Engineer: The target is a TPR repeat-containing protein from Nitrososphaerota, possibly just one domain of it.

Target sequence: MLAEAYECVEEGDFHDAISLYDLVLKREPSNIGALIDKGVTLQNMGRIKLAVRTYDKALLLSPQNIDALLNKGTALHSAQKYDEAMECYDAVLKVDKKCAMALAYKGLSLGETGKLQDALKHFKKALSIDKEFDLASISKDIAKDLLKSINQNKIKTQ

Starting minibinder: DHPFRNFLKEEVEELEEEIENGEGDVEEKKRRIERYARFIAFFLRNPRLRGYRDDEELRDLARRLRELARRLR

Modelled complex:
Amino acid sequence: MLAEAYECVEEGDFHDAISLYDLVLKREPSNIGALIDKGVTLQNMGRIKLAVRTYDKALLLSPQNIDALLNKGTALHSAQKYDEAMECYDAVLKVDKKCAMALAYKGLSLGETGKLQDALKHFKKALSIDKEFDLASISKDIAKDLLKSINQNKIKTQ
Amino acid sequence: DHPFRNFLKEEVEELEEEIENGEGDVEEKKRRIERYARFIAFFLRNPRLRGYRDDEELRDLARRLRELARRLR
Repeated sequence: MLAEAYECVEEGDFHDAISLYDLVLKREPSNIGALIDKGVTLQNMGRIKLAVRTYDKALLLSPQNIDALLNKGTALHSAQKYDEAMECYDAVLKVDKKCAMALAYKGLSLGETGKLQDALKHFKKALSIDKEFDLASISKDIAKDLLKSINQNKIKTQ
Repeated sequence: DHPFRNFLKEEVEELEEEIENGEGDVEEKKRRIERYARFIAFFLRNPRLRGYRDDEELRDLARRLRELARRLR
């Protein structure tokens, strides 16, 4: 059943994948992996609030689950709830101080709230942990470009 | 209120004007185009981040960057 659900997700048949996850969860209500995978599928469908509730079910069973926290954080970020997203990433960093993904995702949320120097710091730290992390590398360069643009405009108005 | 999203939209518009008018350093424009295209492509390929930005808007920006890259060959 899980293998069929994964195939549906790869083919973009998200509704069929949800039905299969629900069948798994009927038999195994405590299957954290199925809860997380259902949440990710709901996120891909744009059903963000339901995805967050599904991740919260996983977190009730395993409060320090890094995958559930990271995925909840990205769902909240996509709903523009950046402070709540960063709470999730901070919870990940309490469990694993060297989670490059949490650092980079927090950097993205910091950037969208205008805290560009803090965003840059987080991207650089993620790269110090995983130098091949494309998201952190690309996002660092974008943050630098944006900071340069802002500073040039400030200089010109003086 | 969305600094990265607004920045990318403004940068694509600026690149379009610079290339149309023949202004600026060609190699610098190529580097900007590549950097922005890679950033957008990451979001378009990452299912967890797809709802982060309007997919239609990101696809439009990606298409425009590819056209600009073609013009600078």

What is the site like?

Analyst: It is mostly helical, with nonpolar residues such as Leu108, Ile138 and Ile142 alongside polar ones such as Asn44, Glu112 and Asp145. All structures and outcomes here are computed predictions, and real binding may differ.

Engineer: Is binding impaired by R5N with P47A?

Analyst: No, it's predicted to be preserved. In the binder's first helix, Arg5 only grazes the target, and asparagine makes no lasting contact. In the loop after the second helix, Ala47 settles against target Asn44. With no net gain, neither swap is kept.

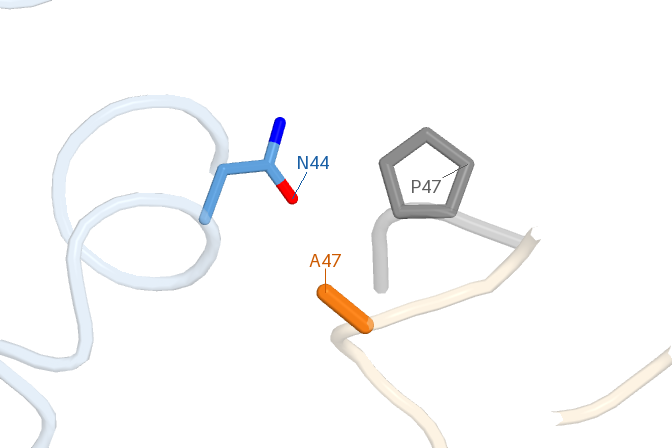
P47A beside target Asn44, with the old side chain gray, the new one orange and target residues blue. Only one of the repeated predictions is pictured each time, with dashes for its possible hydrogen bonds; the text counts only contacts that most of the models share.

Engineer: Does F4Y with F7M improve binding?

Analyst: No, predicted binding is worse, with no reliable pose. These first-helix rings normally cover a nonpolar patch including target Ile142 and Leu146. Burying a hydroxyl or losing a flat ring could each be costly.

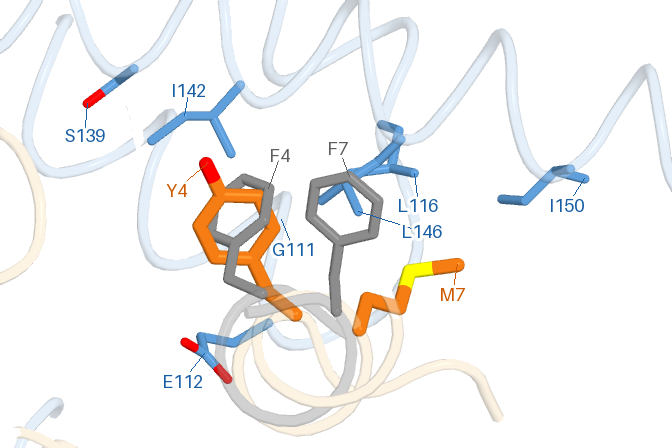
F4Y and F7M near target Leu116, Ile142 and Leu146.

Engineer: What's the effect of Y36A with F39I?

Analyst: Negative, by prediction, and the pose becomes uncertain. Both second-helix rings rest on target Ile142, with Phe39 also reaching Ile138 and Ser139. Smaller side chains probably leave that surface poorly covered.

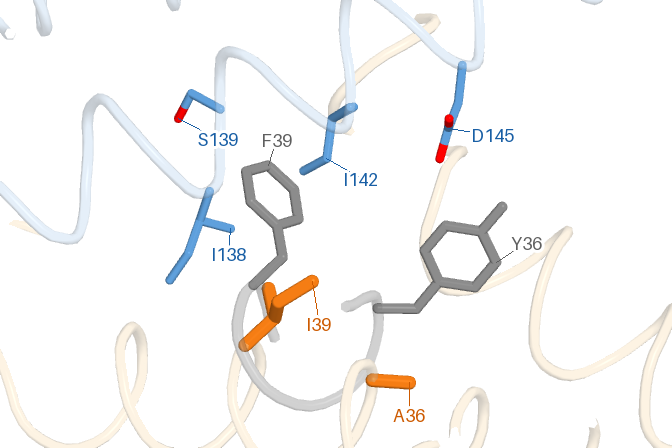
Y36A and F39I near target Ile138, Ser139 and Ile142.

Engineer: Following L49F, how does the binder compare with the parent sequence?

Analyst: It's predicted to bind better. In the binder's loop, leucine touches only target Thr74, while phenylalanine also reaches His77, Tyr105 and Leu108. The broader ring seems to fill space that leucine leaves open. This becomes the parent sequence.

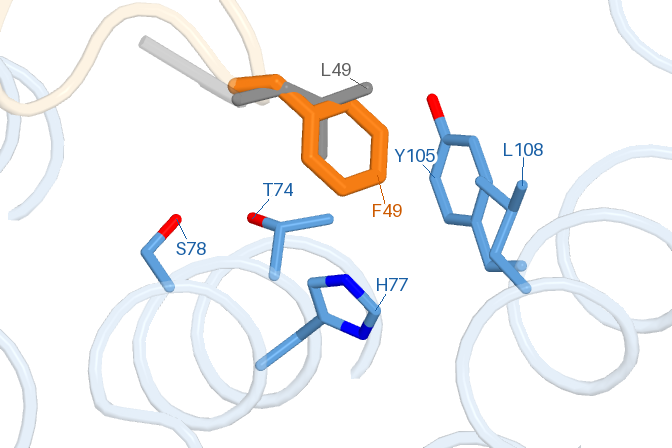
L49F among target Thr74, His77, Tyr105 and Leu108.

Engineer: Would taking H2S with G51A improve our hit?

Analyst: Yes, a large predicted improvement. Near the binder's N-terminus, His2 hydrogen-bonds to target Gln80 and Tyr82, whereas serine bonds to Glu112. In the loop, Ala51 adds packing on target Ser78 and may limit flexibility. The credit can't be divided, and both swaps carry forward.

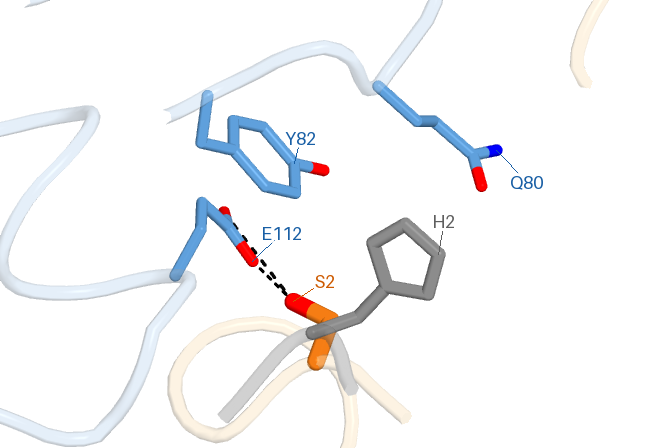
H2S with target Gln80, Tyr82 and Glu112.

Engineer: Is binding impaired by R38A with R53F?

Analyst: Yes, severely, in the prediction. Second-helix Ala38 still touches target Ile138, but loop residue Phe53 loses arginine's hydrogen bond to target Asn44 and finds no substitute. That bond may matter, though both swaps also remove positive charge.

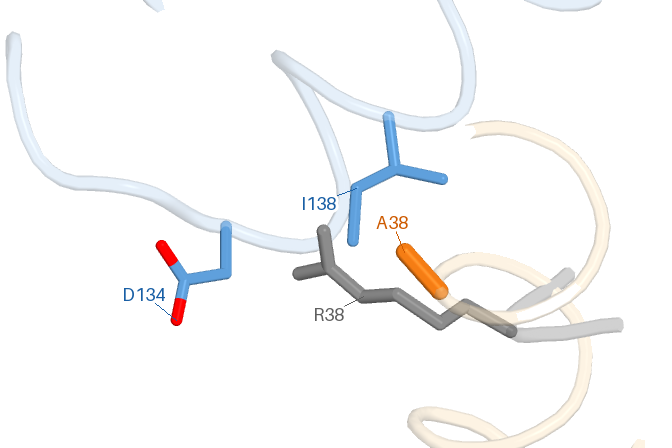
R38A near target Asp134 and Ile138.

Engineer: Does P3V with F42I improve binding?

Analyst: Yes, it's predicted to. Early in the first helix, Val3 keeps proline's packing on target Glu112 and adds a backbone hydrogen bond, plausibly because valine has the amide hydrogen proline lacks. Second-helix Ile42 retains target Leu135 and adds Ile138. Binder Arg48 also gains a salt bridge to target Asp67. Either swap could be responsible, and both join the parent sequence.

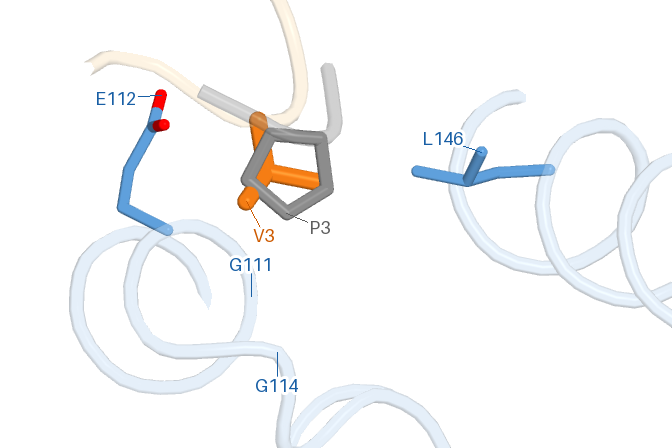
P3V near target Gly111, Glu112 and Gly114.

Engineer: What's the effect of D1F with R38Y?

Analyst: Negative, and strongly so in the prediction. The binder's first residue only skims the target either way. Tyr38 keeps target Ile138 and adds a hydrogen bond to Asp134, so the new contacts don't explain the drop. Lost charge at position 38 is one possibility.

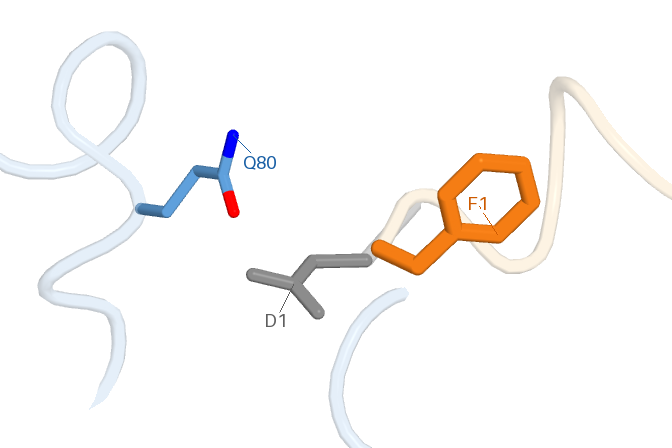
D1F beside target Gln80.

Engineer: After V3T, how does the binder compare with the parent sequence?

Analyst: It's expected to bind worse, although Thr3 makes more hydrogen bonds with target Glu112 and reaches Gly114. The contacts don't account for that. Perhaps the hydroxyl costs more to pull out of water than it recovers.

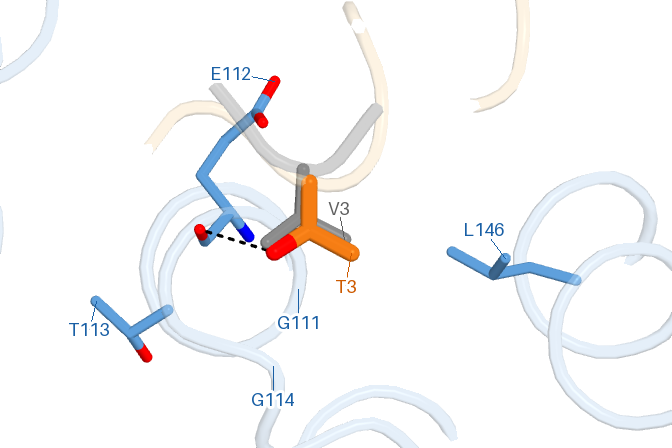
V3T near target Glu112, Thr113 and Gly114.

Engineer: Would F4R with R35Y improve our hit?

Analyst: No, a major predicted setback, with no dependable pose. Arginine puts charge where binder Phe4 meets target Leu108, Ile142 and Leu146. Tyrosine removes the salt bridge from second-helix Arg35 to target Asp145. Either could do the damage.

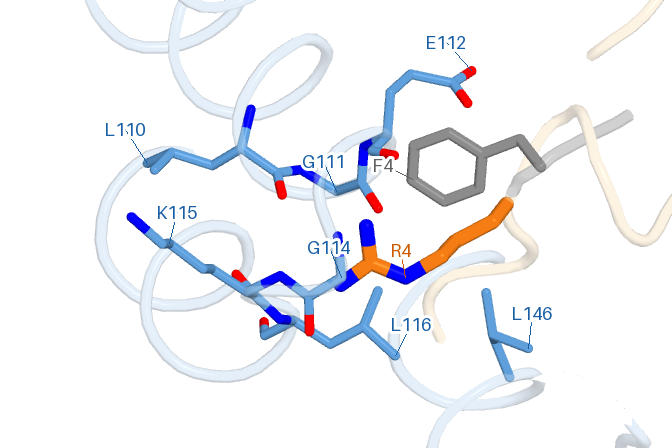
F4R laid onto the parent's pose, near target Gly111, Glu112 and Leu146.

Engineer: Is binding impaired by R35M alone?

Analyst: Yes, predicted binding falls sharply, and no convincing pose emerges. Binder Arg35 lies against target Asp141 and pairs with Asp145. Methionine is long and flexible too but uncharged, which suggests this acidic patch needs a positive partner.

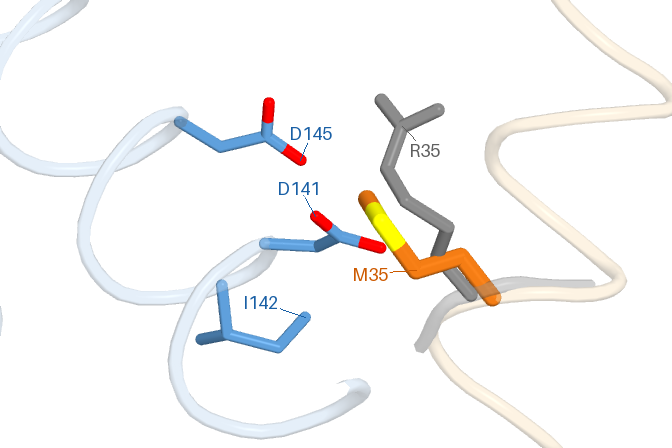
R35M laid onto the parent's pose, near target Asp141, Ile142 and Asp145.

Engineer: Does E10K with F49W improve binding?

Analyst: No, it's predicted to be roughly neutral. First-helix position 10 stays peripheral with either charge. Trp49 keeps target Thr74, Tyr105 and Leu108 and also touches His77. A larger ring apparently fits without clear benefit, so the parent sequence stands.

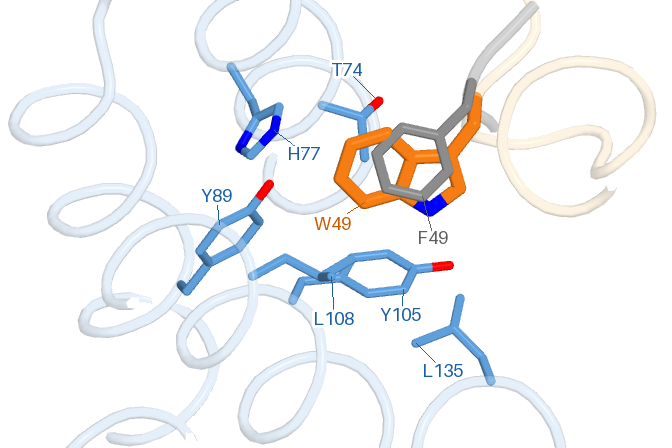
F49W among target Thr74, His77, Tyr105 and Leu108.

Engineer: What's the effect of F43L with R48P?

Analyst: Negative, by a wide predicted margin. Second-helix Leu43 loses phenylalanine's contact with target Leu108. In the loop, Pro48 gives up arginine's salt bridge to target Asp67 and hydrogen bonds to Gln43, Asn71 and Thr74. Binder Phe49 also slips off target Thr74 and Tyr105, so proline may be distorting the loop.

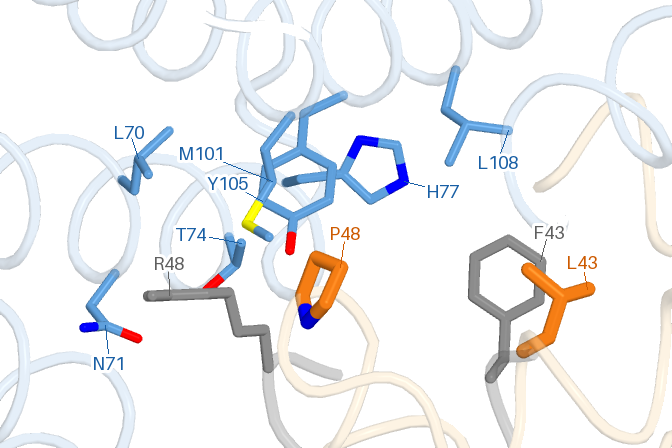
F43L and R48P near target Asn71, Thr74, Tyr105 and Leu108.

Engineer: With F39M and Y52E, how does the binder compare with the parent sequence?

Analyst: It's predicted to bind much worse. Met39 holds target Ile138, Ser139 and Ile142 but lets go of Leu108. In the loop, Glu52 loses tyrosine's packing on target His77 and Ser78. Losing either ring could loosen the fit.

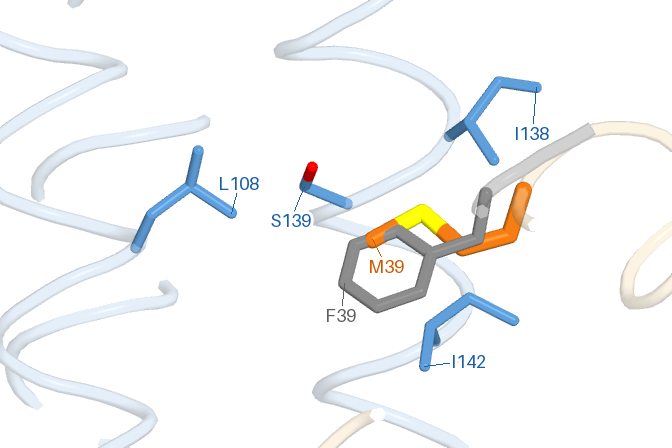
F39M near target Leu108, Ile138, Ser139 and Ile142.

Engineer: Would F4E with E10N improve our hit?

Analyst: No, a large predicted setback. Binder Glu4 abandons target Leu108, Ile142 and Leu146 and sits close to the like-charged Glu112. Asn10 loses only fleeting contacts, so position 4 is the likelier cause.

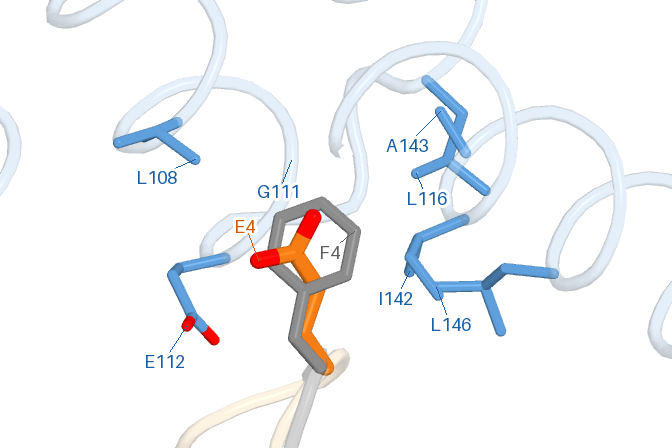
F4E near target Leu108, Glu112, Ile142 and Leu146.

Engineer: Is binding impaired by D1W with F4R?

Analyst: Yes, heavily, by prediction, and the pose is unresolved. Binder Asp1 has little target contact to lose, so suspicion falls again on replacing Phe4 with a charged residue, though tryptophan may contribute.

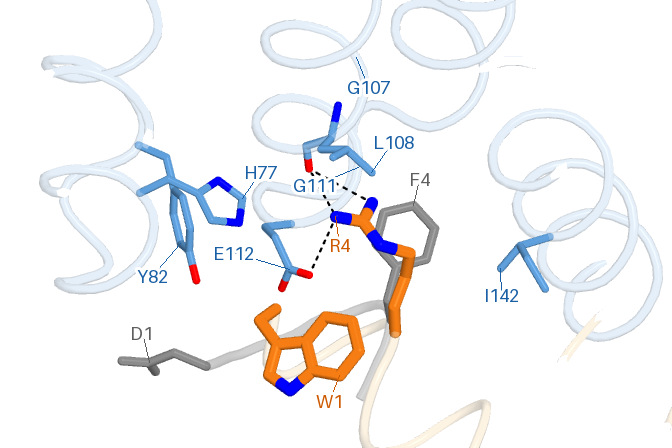
D1W and F4R near target Tyr82, Leu108, Glu112 and Ile142.

Engineer: Does R48G with R50M improve binding?

Analyst: No, the prediction is about level, so neither is kept. In the loop, Met50 touches target Asn44 as arginine does. Gly48 retains only a backbone hydrogen bond to target Thr74. Arginine's extensive contacts there therefore look dispensable, and the earlier drop more likely reflects proline's constrained backbone or F43L.

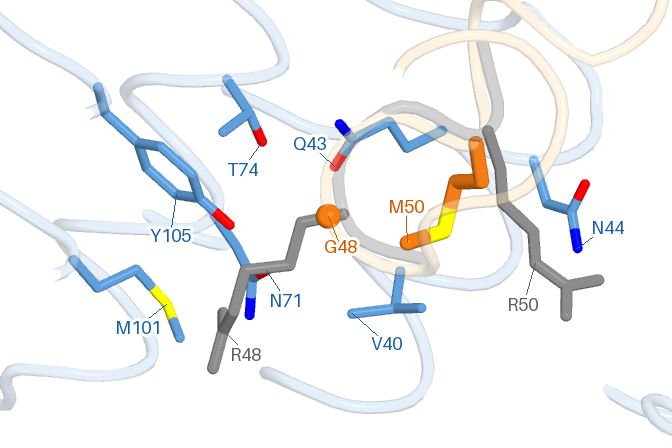
R48G and R50M near target Asn44, Asn71 and Thr74.

Engineer: What's the effect of S2N with A51H?

Analyst: Negative, as predicted. Asn2 hydrogen-bonds to target Gln80 and Tyr82, trading serine's side-chain bond with Glu112 for a backbone one. His51 bonds to target Gln43 and Ser78, which alanine only brushes in the parent. However, binder Tyr52 loses target His77, and binder Arg48 loses target Leu70. The added bulk may displace the loop, but the cause is uncertain.

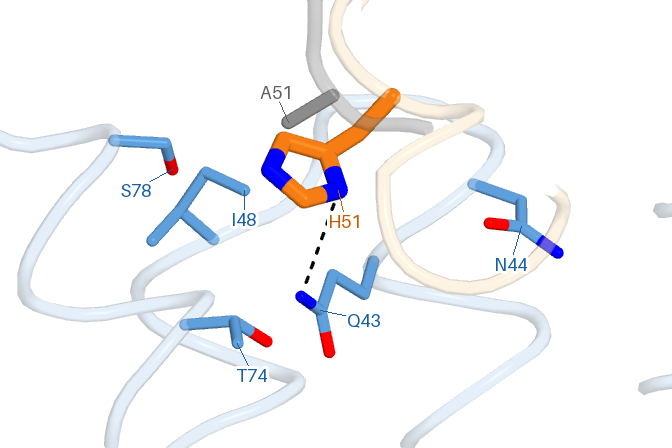
A51H near target Gln43, Ile48 and Ser78.

Engineer: Which design is best overall?

Analyst: The one carrying H2S, P3V, F42I, L49F and G51A. It's predicted to bind far better than the start, with a confidently modelled interface.

Final sequence: DSVFRNFLKEEVEELEEEIENGEGDVEEKKRRIERYARFIAIFLRNPRFRAYRDDEELRDLARRLRELARRLR

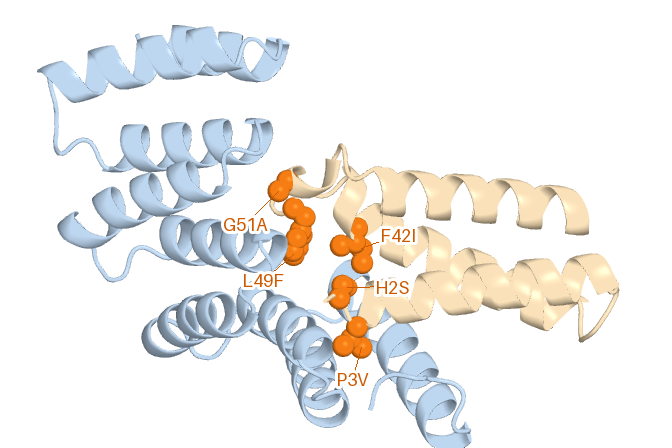
The whole final complex, with the target pale blue, the binder pale orange and side chains that differ from the start as orange spheres.

Engineer: What does this target want from a binder?

Analyst: The predictions favor aromatic cover over target Leu108, Ile142 and Leu146, supplied by binder Phe4, Phe7, Tyr36, Phe39 and Phe43, although those positions change only in paired swaps. The clearest single-swap evidence supports arginine at binder position 35, facing target Asp145, phenylalanine over leucine at 49, facing Thr74 and Tyr105, and valine over threonine at 3.

More tentatively, they favor small binder residues at 2 and 51, isoleucine at 42, tyrosine at 52 and arginine at 38 and 53. Binder positions 5, 10, 47 and 50 look tolerant. The predictions argue against charge at binder position 4, removing the charge at 35, shrinking the interface rings and possibly proline at 48. Extra hydrogen bonds alone don't reliably improve predicted binding.